An antibody Fv against integration host factor subunit alpha

The starting design is an antibody Fv that lies across a mostly helical face of integration host factor subunit alpha from Marinomonas sp.

Target sequence: MGSLTKADLAENLVDSIGLSKKDAKDLVEGFFDVVRSSLIERQQVKLSGFGNFEVREKSQRPGRNPKTGEEIPITARTVVTFRPGQKLKSKVEDYMQE

Starting design: VH: QVQLQESGPGLVKPSETLSLTCTVSGFSVALNFLHWVRQAPGKGLEWLGVILGGVITHYNTPFTSRLTISVDTSKNQFSLKLSSVTAADTAVYYCARRRGKGLDHWGQGTLVTVSS VL: EIVLTQSPDFQSVTPKEKVTITCRASQSVGNKLHWYQQKPDQSPKLLIKHASQLESGIPSRFSGSGSGTDFTLTINSLEAEDAATYYCQQSNLAHWTFGQGTKLEIK

Predicted complex (target, then binder):
Amino acid sequence: MGSLTKADLAENLVDSIGLSKKDAKDLVEGFFDVVRSSLIERQQVKLSGFGNFEVREKSQRPGRNPKTGEEIPITARTVVTFRPGQKLKSKVEDYMQE
Amino acid sequence: QVQLQESGPGLVKPSETLSLTCTVSGFSVALNFLHWVRQAPGKGLEWLGVILGGVITHYNTPFTSRLTISVDTSKNQFSLKLSSVTAADTAVYYCARRRGKGLDHWGQGTLVTVSS
Amino acid sequence: EIVLTQSPDFQSVTPKEKVTITCRASQSVGNKLHWYQQKPDQSPKLLIKHASQLESGIPSRFSGSGSGTDFTLTINSLEAEDAATYYCQQSNLAHWTFGQGTKLEIK
Repeated sequence: MGSLTKADLAENLVDSIGLSKKDAKDLVEGFFDVVRSSLIERQQVKLSGFGNFEVREKSQRPGRNPKTGEEIPITARTVVTFRPGQKLKSKVEDYMQE
Repeated sequence: QVQLQESGPGLVKPSETLSLTCTVSGFSVALNFLHWVRQAPGKGLEWLGVILGGVITHYNTPFTSRLTISVDTSKNQFSLKLSSVTAADTAVYYCARRRGKGLDHWGQGTLVTVSS
Repeated sequence: EIVLTQSPDFQSVTPKEKVTITCRASQSVGNKLHWYQQKPDQSPKLLIKHASQLESGIPSRFSGSGSGTDFTLTINSLEAEDAATYYCQQSNLAHWTFGQGTKLEIK
């Protein structure tokens, strides 16, 4: 029950298409660097056939401590969201293999 | 041997779209970070943006509304489109490849003049 | 945006002298600072990567140093062919930036 890591992705590139280990690592790390940089600058990240990453700004809004009833504002924050594309959602939903 | 070569019209009218293609050999456009950089006459280098394999792009902030970088894997080419050009867009345009540590291979550059 | 400021803008130099060009970043870029040489009517050529790593095929008279915000390109014994414009470039953040350039001419 392992999780898929960036190192695993790089190894798959070496095995599948013959990149050197250095080139495979550079490609994987560089991809995520571009994703990160794009999100920091609020450029949208669209991965065709897969989904989109977005940055959303959530404003401060009223809130309440459910135990004490004390009014405690919910603070403004920045969140990163992923929205799966229809192709990805359909493939995940339709998987029925044994 | 890695090679990059820019091509496209050398003259573009104001308000129209500047369109350039970079044809590459010795590596796949699908597996490499590919950049556009320009240089106005007598001026310094200005980074425009990057694409990885048609998957993701990142553009220099002033250009996000006008610039599109794209890839054609079947022709091993990548392209630049810059809309609504003015005389300020007159420059030598370079395509270049990144290999982890910088832009290690550059095309020879093509001058694009924006004039009536 | 990370602004890179080079010094000097221009320097007239004598062959065989030691030449030093500096690049200052407006915020830390770690070691993600690279140096390019551009001769007249030619495309830029990568000289130094990651502040201090000499690119293959570049003469050993070129060297780089620094980290964070202050970087230096050194040509230890200038040759006539080194007359060019030199640019620093950072790859640390979101969009890449170049310094304004330093032009070296031979006296």

All structures and binding effects here are computed and would need to be confirmed by experiment. Numbering is sequential along each chain, and binder residues are marked VH or VL.

VH Phe33, Leu52 and Ile56 cover a hydrophobic patch formed by target Leu27, Gly30, Phe31, Val34 and Val35. On one side, VH Leu31 meets target Ile17 and VH Arg99 pairs with target Asp23. On the other, VH His58 and Tyr59 join VL Ala94 and His95 against polar target residues Ser37, Ser38, Glu41 and Gln43. This design is the current lead until a candidate outranks it.

The first candidate is VH His58Tyr/Tyr59Ser. The histidine hydrogen-bonds to target Ser38 and Glu41, and the tyrosine has a backbone hydrogen bond with target Gln43. It is predicted to bind worse. No reliable pose emerges, though a tyrosine may be too large for the histidine's place.

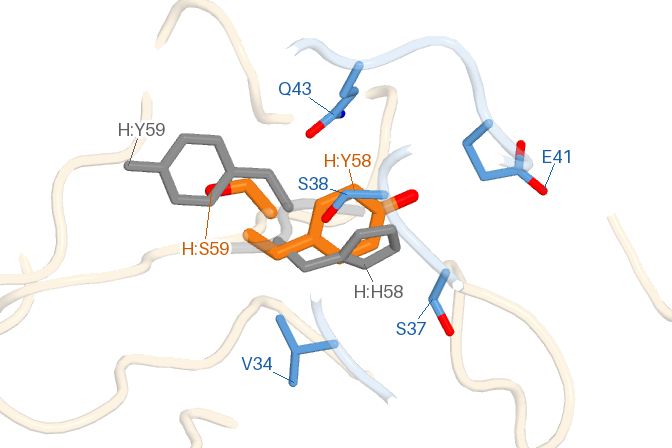
VH His58Tyr/Tyr59Ser near target Ser38, Glu41 and Gln43, with old side chains gray, new ones orange and target residues blue. These views use one predicted model apiece and draw its polar contacts as dashes; the text follows the consensus of the predictions, so the two can differ.

In VH Leu52His/Thr57Gln, the original leucine rests on target Leu27 and Phe31, while the threonine grazes target Val34 and Ser38. Predicted binding is worse. The new contacts are uncertain, but a polar histidine plausibly suits the hydrophobic patch less well.

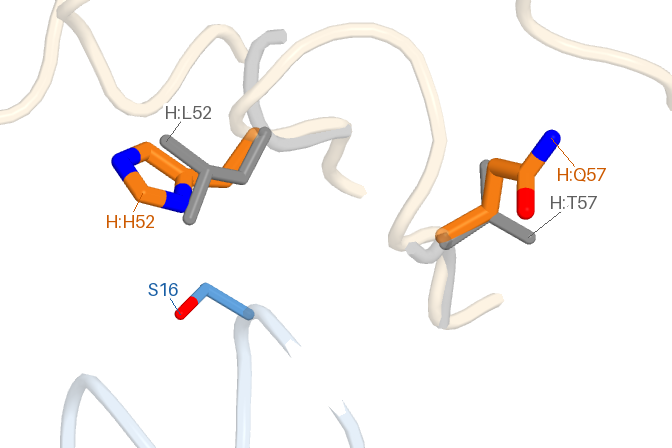
VH Leu52His/Thr57Gln with target Ser16, the old binder overlaid on the new pose.

VH Val55Phe/Ile56Trp enlarges a valine that skims target Phe31, Lys46 and Leu47 and an isoleucine seated against target Phe31, Val34 and Val35. The pair is predicted to bind worse. It cannot be placed with confidence, and two large rings may simply lack room.

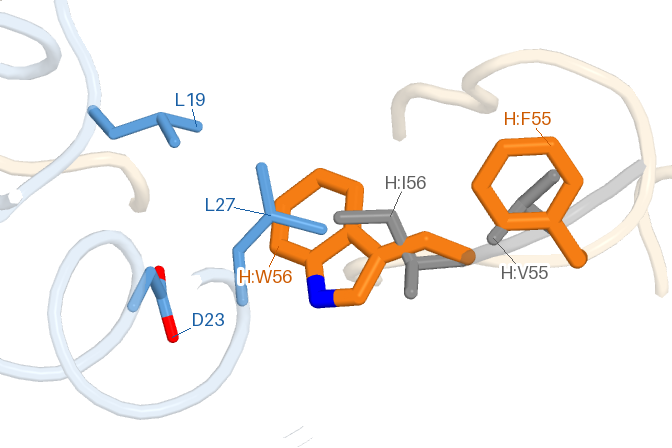
VH Val55Phe/Ile56Trp with target Leu19, Asp23 and Leu27, the old binder overlaid on the new pose.

VH Phe33Leu/Ile56Val shortens that same isoleucine and replaces the phenylalanine lying over target Leu27, Gly30 and Phe31. This candidate is predicted to bind better and becomes the current lead. The leucine retains only target Gly30, and the valine keeps target Phe31 and Val34. Elsewhere, VH His58 gains a hydrogen bond to target Gln43, and VH Arg98 a salt bridge to target Asp33. Smaller central side chains may let the surrounding polar groups settle closer, although neither swap can be credited alone.

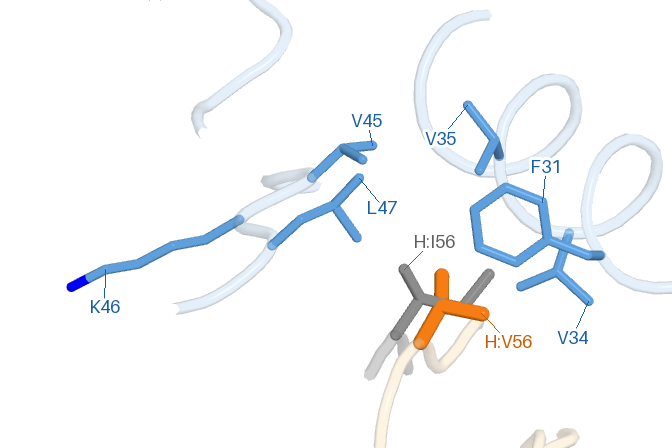
VH Ile56Val among target Phe31, Val34 and Val35.

Next, VH Arg99Glu/Gly100Asn changes the arginine salt-bridged to target Asp23 and a glycine that brushes target Asp26. The prediction is far worse binding. There is no dependable pose, but putting an acid opposite an aspartate probably turns attraction into repulsion.

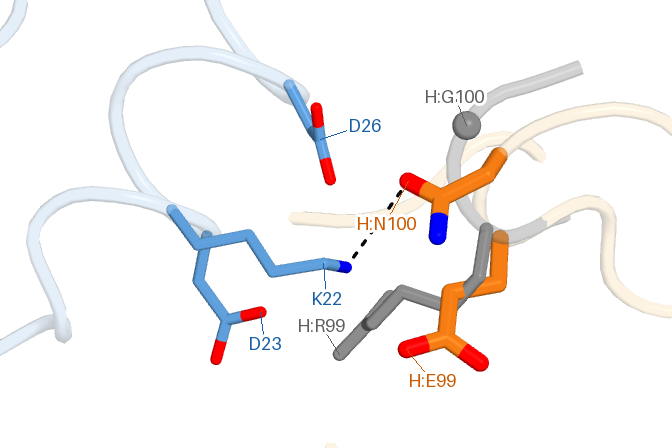
VH Arg99Glu/Gly100Asn beside target Lys22, Asp23 and Asp26.

VH Gly100Asp changes only that glycine by target Asp26. It is predicted to bind far better, so the current lead takes on this swap. The aspartate makes a backbone hydrogen bond with target Asp26, and VL His95 adds one with target Glu41, while VH His58 loses its hydrogen bonding to target Ser38. Replacing a flexible glycine may steady the loop. Yet two negative charges now sit close together, and the contacts do not fully explain so large a gain.

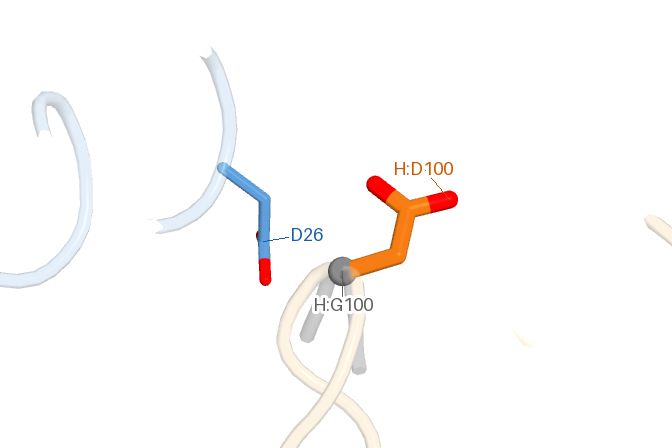
VH Gly100Asp next to target Asp26.

With VH Leu31Phe, a ring replaces the leucine touching target Ile17. Predicted binding is about the same, and the swap is not kept. Phenylalanine meets the same isoleucine, suggesting that either hydrophobic side chain can serve.

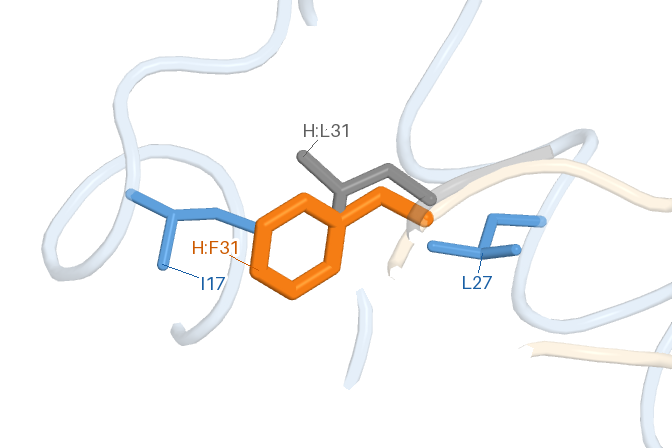
VH Leu31Phe near target Ile17 and Leu27.

VH Thr57Asp/VL Gln53Thr alters a threonine that now has a backbone hydrogen bond with target Ser38, plus a glutamine with no lasting target contact. The candidate is predicted to bind worse. Aspartate preserves the backbone bond, but VH His58 trades its hydrogen bond to target Glu41 for others, and VH Tyr59 and Thr64 let go of target Gln43. An extra negative charge may unsettle this region.

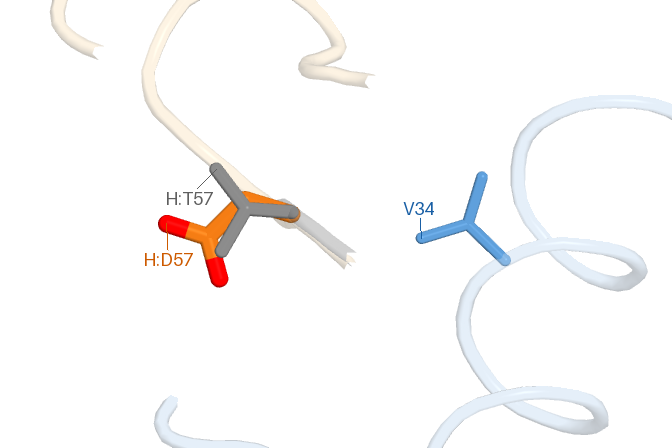
VH Thr57Asp with target Val34.

In VH Leu52Ile/His58Phe, the leucine starts against target Leu27 and Phe31, while the histidine touches target Ser37 and Ser38 and hydrogen-bonds to Glu41. This combination is predicted to bind far worse. No trustworthy pose is available, and either the isoleucine's branching or the larger, nonpolar ring could be responsible.

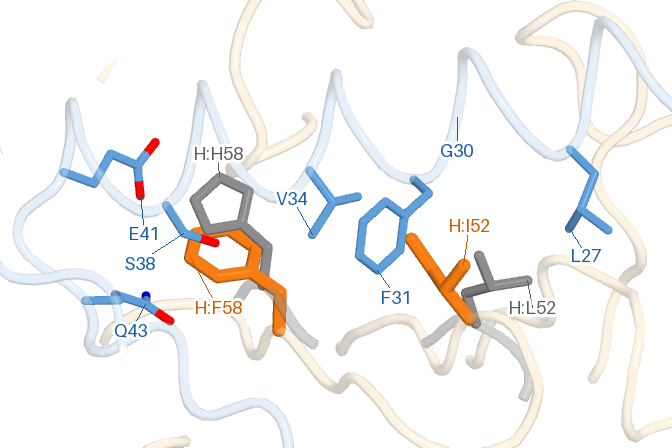
VH Leu52Ile/His58Phe with target Leu27, Phe31, Ser38 and Glu41.

VH His58Phe/VL Glu55Val pairs the same histidine swap with a change at a glutamate that makes no consistent target contact. Binding is predicted to be far worse. The phenylalanine lies against target Ser37, Ser38, Glu41 and Gln43 without hydrogen bonding, and VH Val50 and Leu52 lose target Val34 and Leu27, respectively. As the swap shared by both candidates, the ring is the likelier cause, perhaps because it displaces its neighbours.

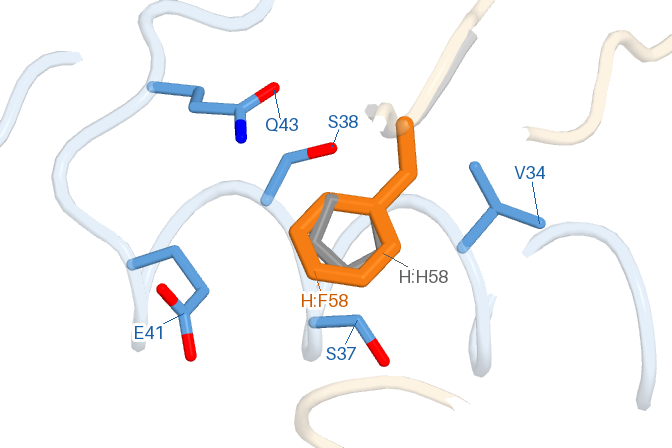
VH His58Phe facing target Ser37, Ser38, Glu41 and Gln43.

VH Leu31Thr/VL His95Arg replaces the leucine on target Ile17 and a histidine hydrogen-bonded to target Glu41. It is predicted to bind worse. The arginine forms a salt bridge with that glutamate, but VH His58 loses its own bond to it, and the threonine hardly reaches target Ile17. The new charge pair may not repay those losses.

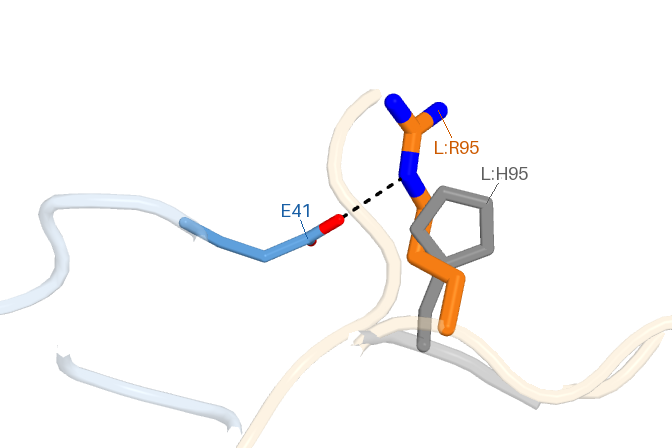
VL His95Arg beside target Glu41.

For VH Tyr59Gln/VL Ala94Ile, the existing contacts are the tyrosine's backbone bond with target Gln43 and the alanine's packing against target Glu41. Far worse binding is predicted. The isoleucine reaches target Ile40 and Glu41 and makes a backbone bond with Ser37, but the glutamine only grazes target Gln43. VH His58 and VL His95 also lose hydrogen bonding to target Glu41, the latter only through the backbone. Either swap might disturb this polar network.

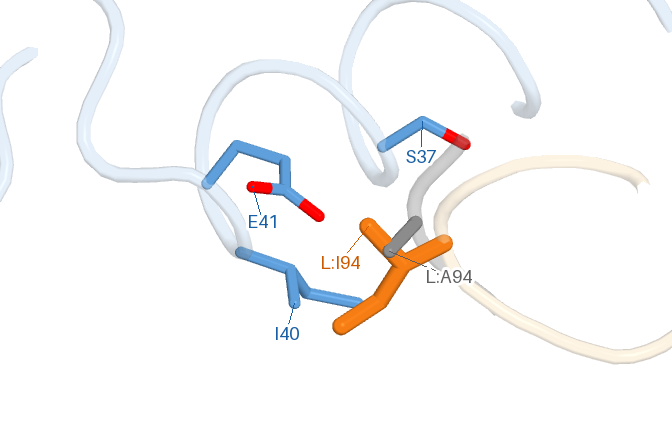
VL Ala94Ile near target Ser37, Ile40 and Glu41.

VH His58Leu/VL His95Ile exchanges both histidines that hydrogen-bond to target Glu41 for aliphatic residues. Predicted binding is essentially unchanged, and the current lead stays. Both new side chains rest against the glutamate, VL Ala94 gains target Ser37 and Ile40, and VH Leu31 gains target Leu27. Added packing apparently offsets the missing hydrogen bonds, so their loss alone is unlikely to explain the earlier results.

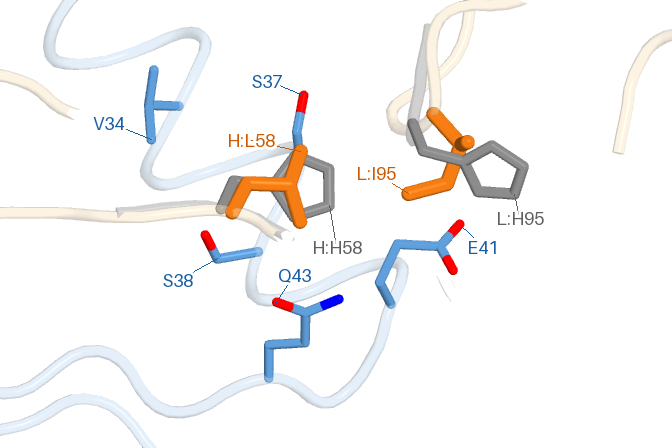
VH His58Leu/VL His95Ile with target Ser37, Ser38, Glu41 and Gln43.

VH Leu31Phe/VL Trp96Thr revisits the leucine on target Ile17 and shrinks a tryptophan that has no stable target contact. The pair is predicted to bind better, and both swaps enter the current lead. Phenylalanine keeps the contact with target Ile17, and VH His58 regains hydrogen bonding to target Ser38, though VL Ala94 slips off target Glu41. Since VH Leu31Phe alone was neutral, the VL swap or the combination seems responsible, perhaps by giving nearby loops room to shift.

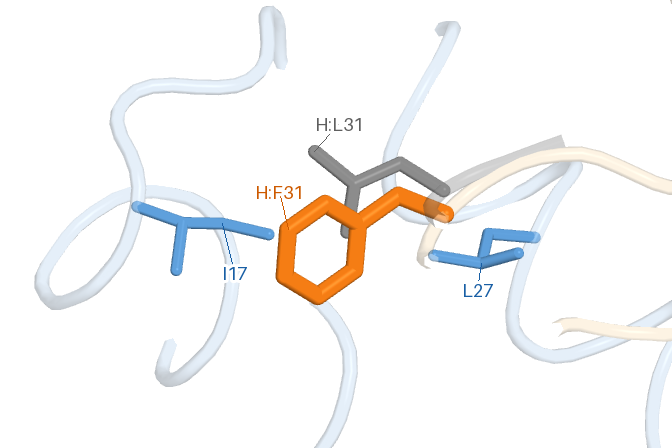
VH Leu31Phe alongside target Ile17 and Leu27.

VH Val56Tyr/Thr57Met enlarges the valine on target Phe31 and Val34 and the threonine backbone-bonded to target Ser38. This candidate is predicted to bind far worse. Its pose is unresolved, but crowding at VH position 56 would agree with the earlier tryptophan result.

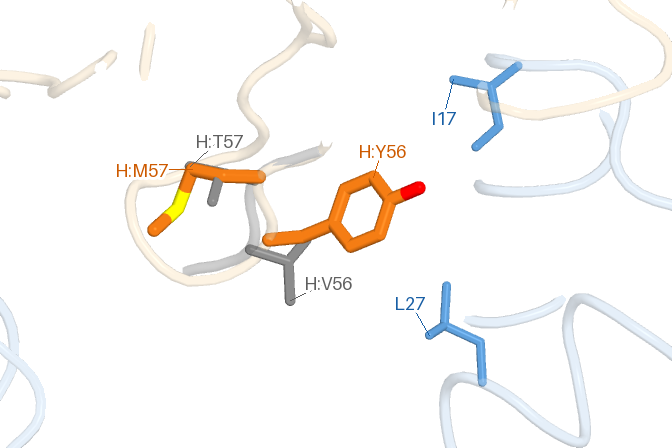
VH Val56Tyr/Thr57Met with target Ile17 and Leu27, the old binder overlaid on the new pose.

VH His58Ala/Lys101Arg changes the histidine now hydrogen-bonded to target Ser38, Glu41 and Gln43, and a lysine salt-bridged to target Asp33. Predicted binding stays about level, so neither swap is kept. Arginine preserves the salt bridge, while alanine scarcely meets the target. New contacts may compensate: VH Val55 with target Phe31, VH Val56 with target Leu47, and VL His95 with target Ser37.

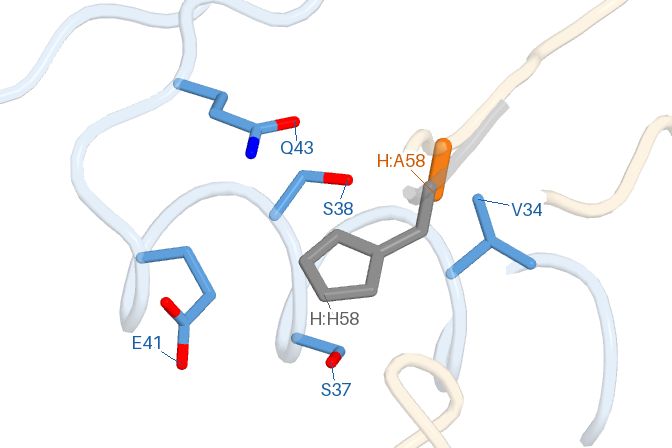
VH His58Ala near target Val34, Ser38, Glu41 and Gln43.

The best-ranked design carries VH Leu31Phe/Phe33Leu/Ile56Val/Gly100Asp and VL Trp96Thr. It is predicted to bind far better than the start, with moderate confidence in the modelled interface.

Final design: VH: QVQLQESGPGLVKPSETLSLTCTVSGFSVAFNLLHWVRQAPGKGLEWLGVILGGVVTHYNTPFTSRLTISVDTSKNQFSLKLSSVTAADTAVYYCARRRDKGLDHWGQGTLVTVSS VL: EIVLTQSPDFQSVTPKEKVTITCRASQSVGNKLHWYQQKPDQSPKLLIKHASQLESGIPSRFSGSGSGTDFTLTINSLEAEDAATYYCQQSNLAHTTFGQGTKLEIK

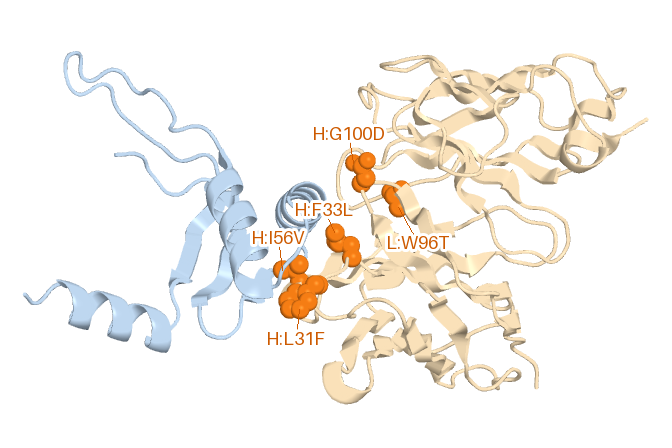
The whole final complex, with the target pale blue, the binder pale orange and side chains that differ from the start as orange spheres.

Over the target's hydrophobic patch, the predictions favor modest aliphatic side chains: VH Leu33, Leu52 and Val56. Leucine or phenylalanine at VH position 31 covers target Ile17. The acidic surface is met by positive charges, with VH Arg99 at target Asp23 and VH Arg98 and Lys101 at target Asp33. Even so, aspartate is strongly favored over glycine at VH position 100, the only gain traced to a single swap.

Around target Ser37, Ser38, Glu41 and Gln43, the favored design uses VH His58 and VL His95, supported by backbone bonds at VH Thr57 and Tyr59, a small VL Ala94 and a neighbouring VL Thr96. The histidines appear replaceable when other packing compensates. The predictions argue against large aromatics at VH positions 55 and 56, phenylalanine or tyrosine at VH position 58, replacing VH Leu52, and reversing the charge of VH Arg99, although each of these cautions rests on paired swaps.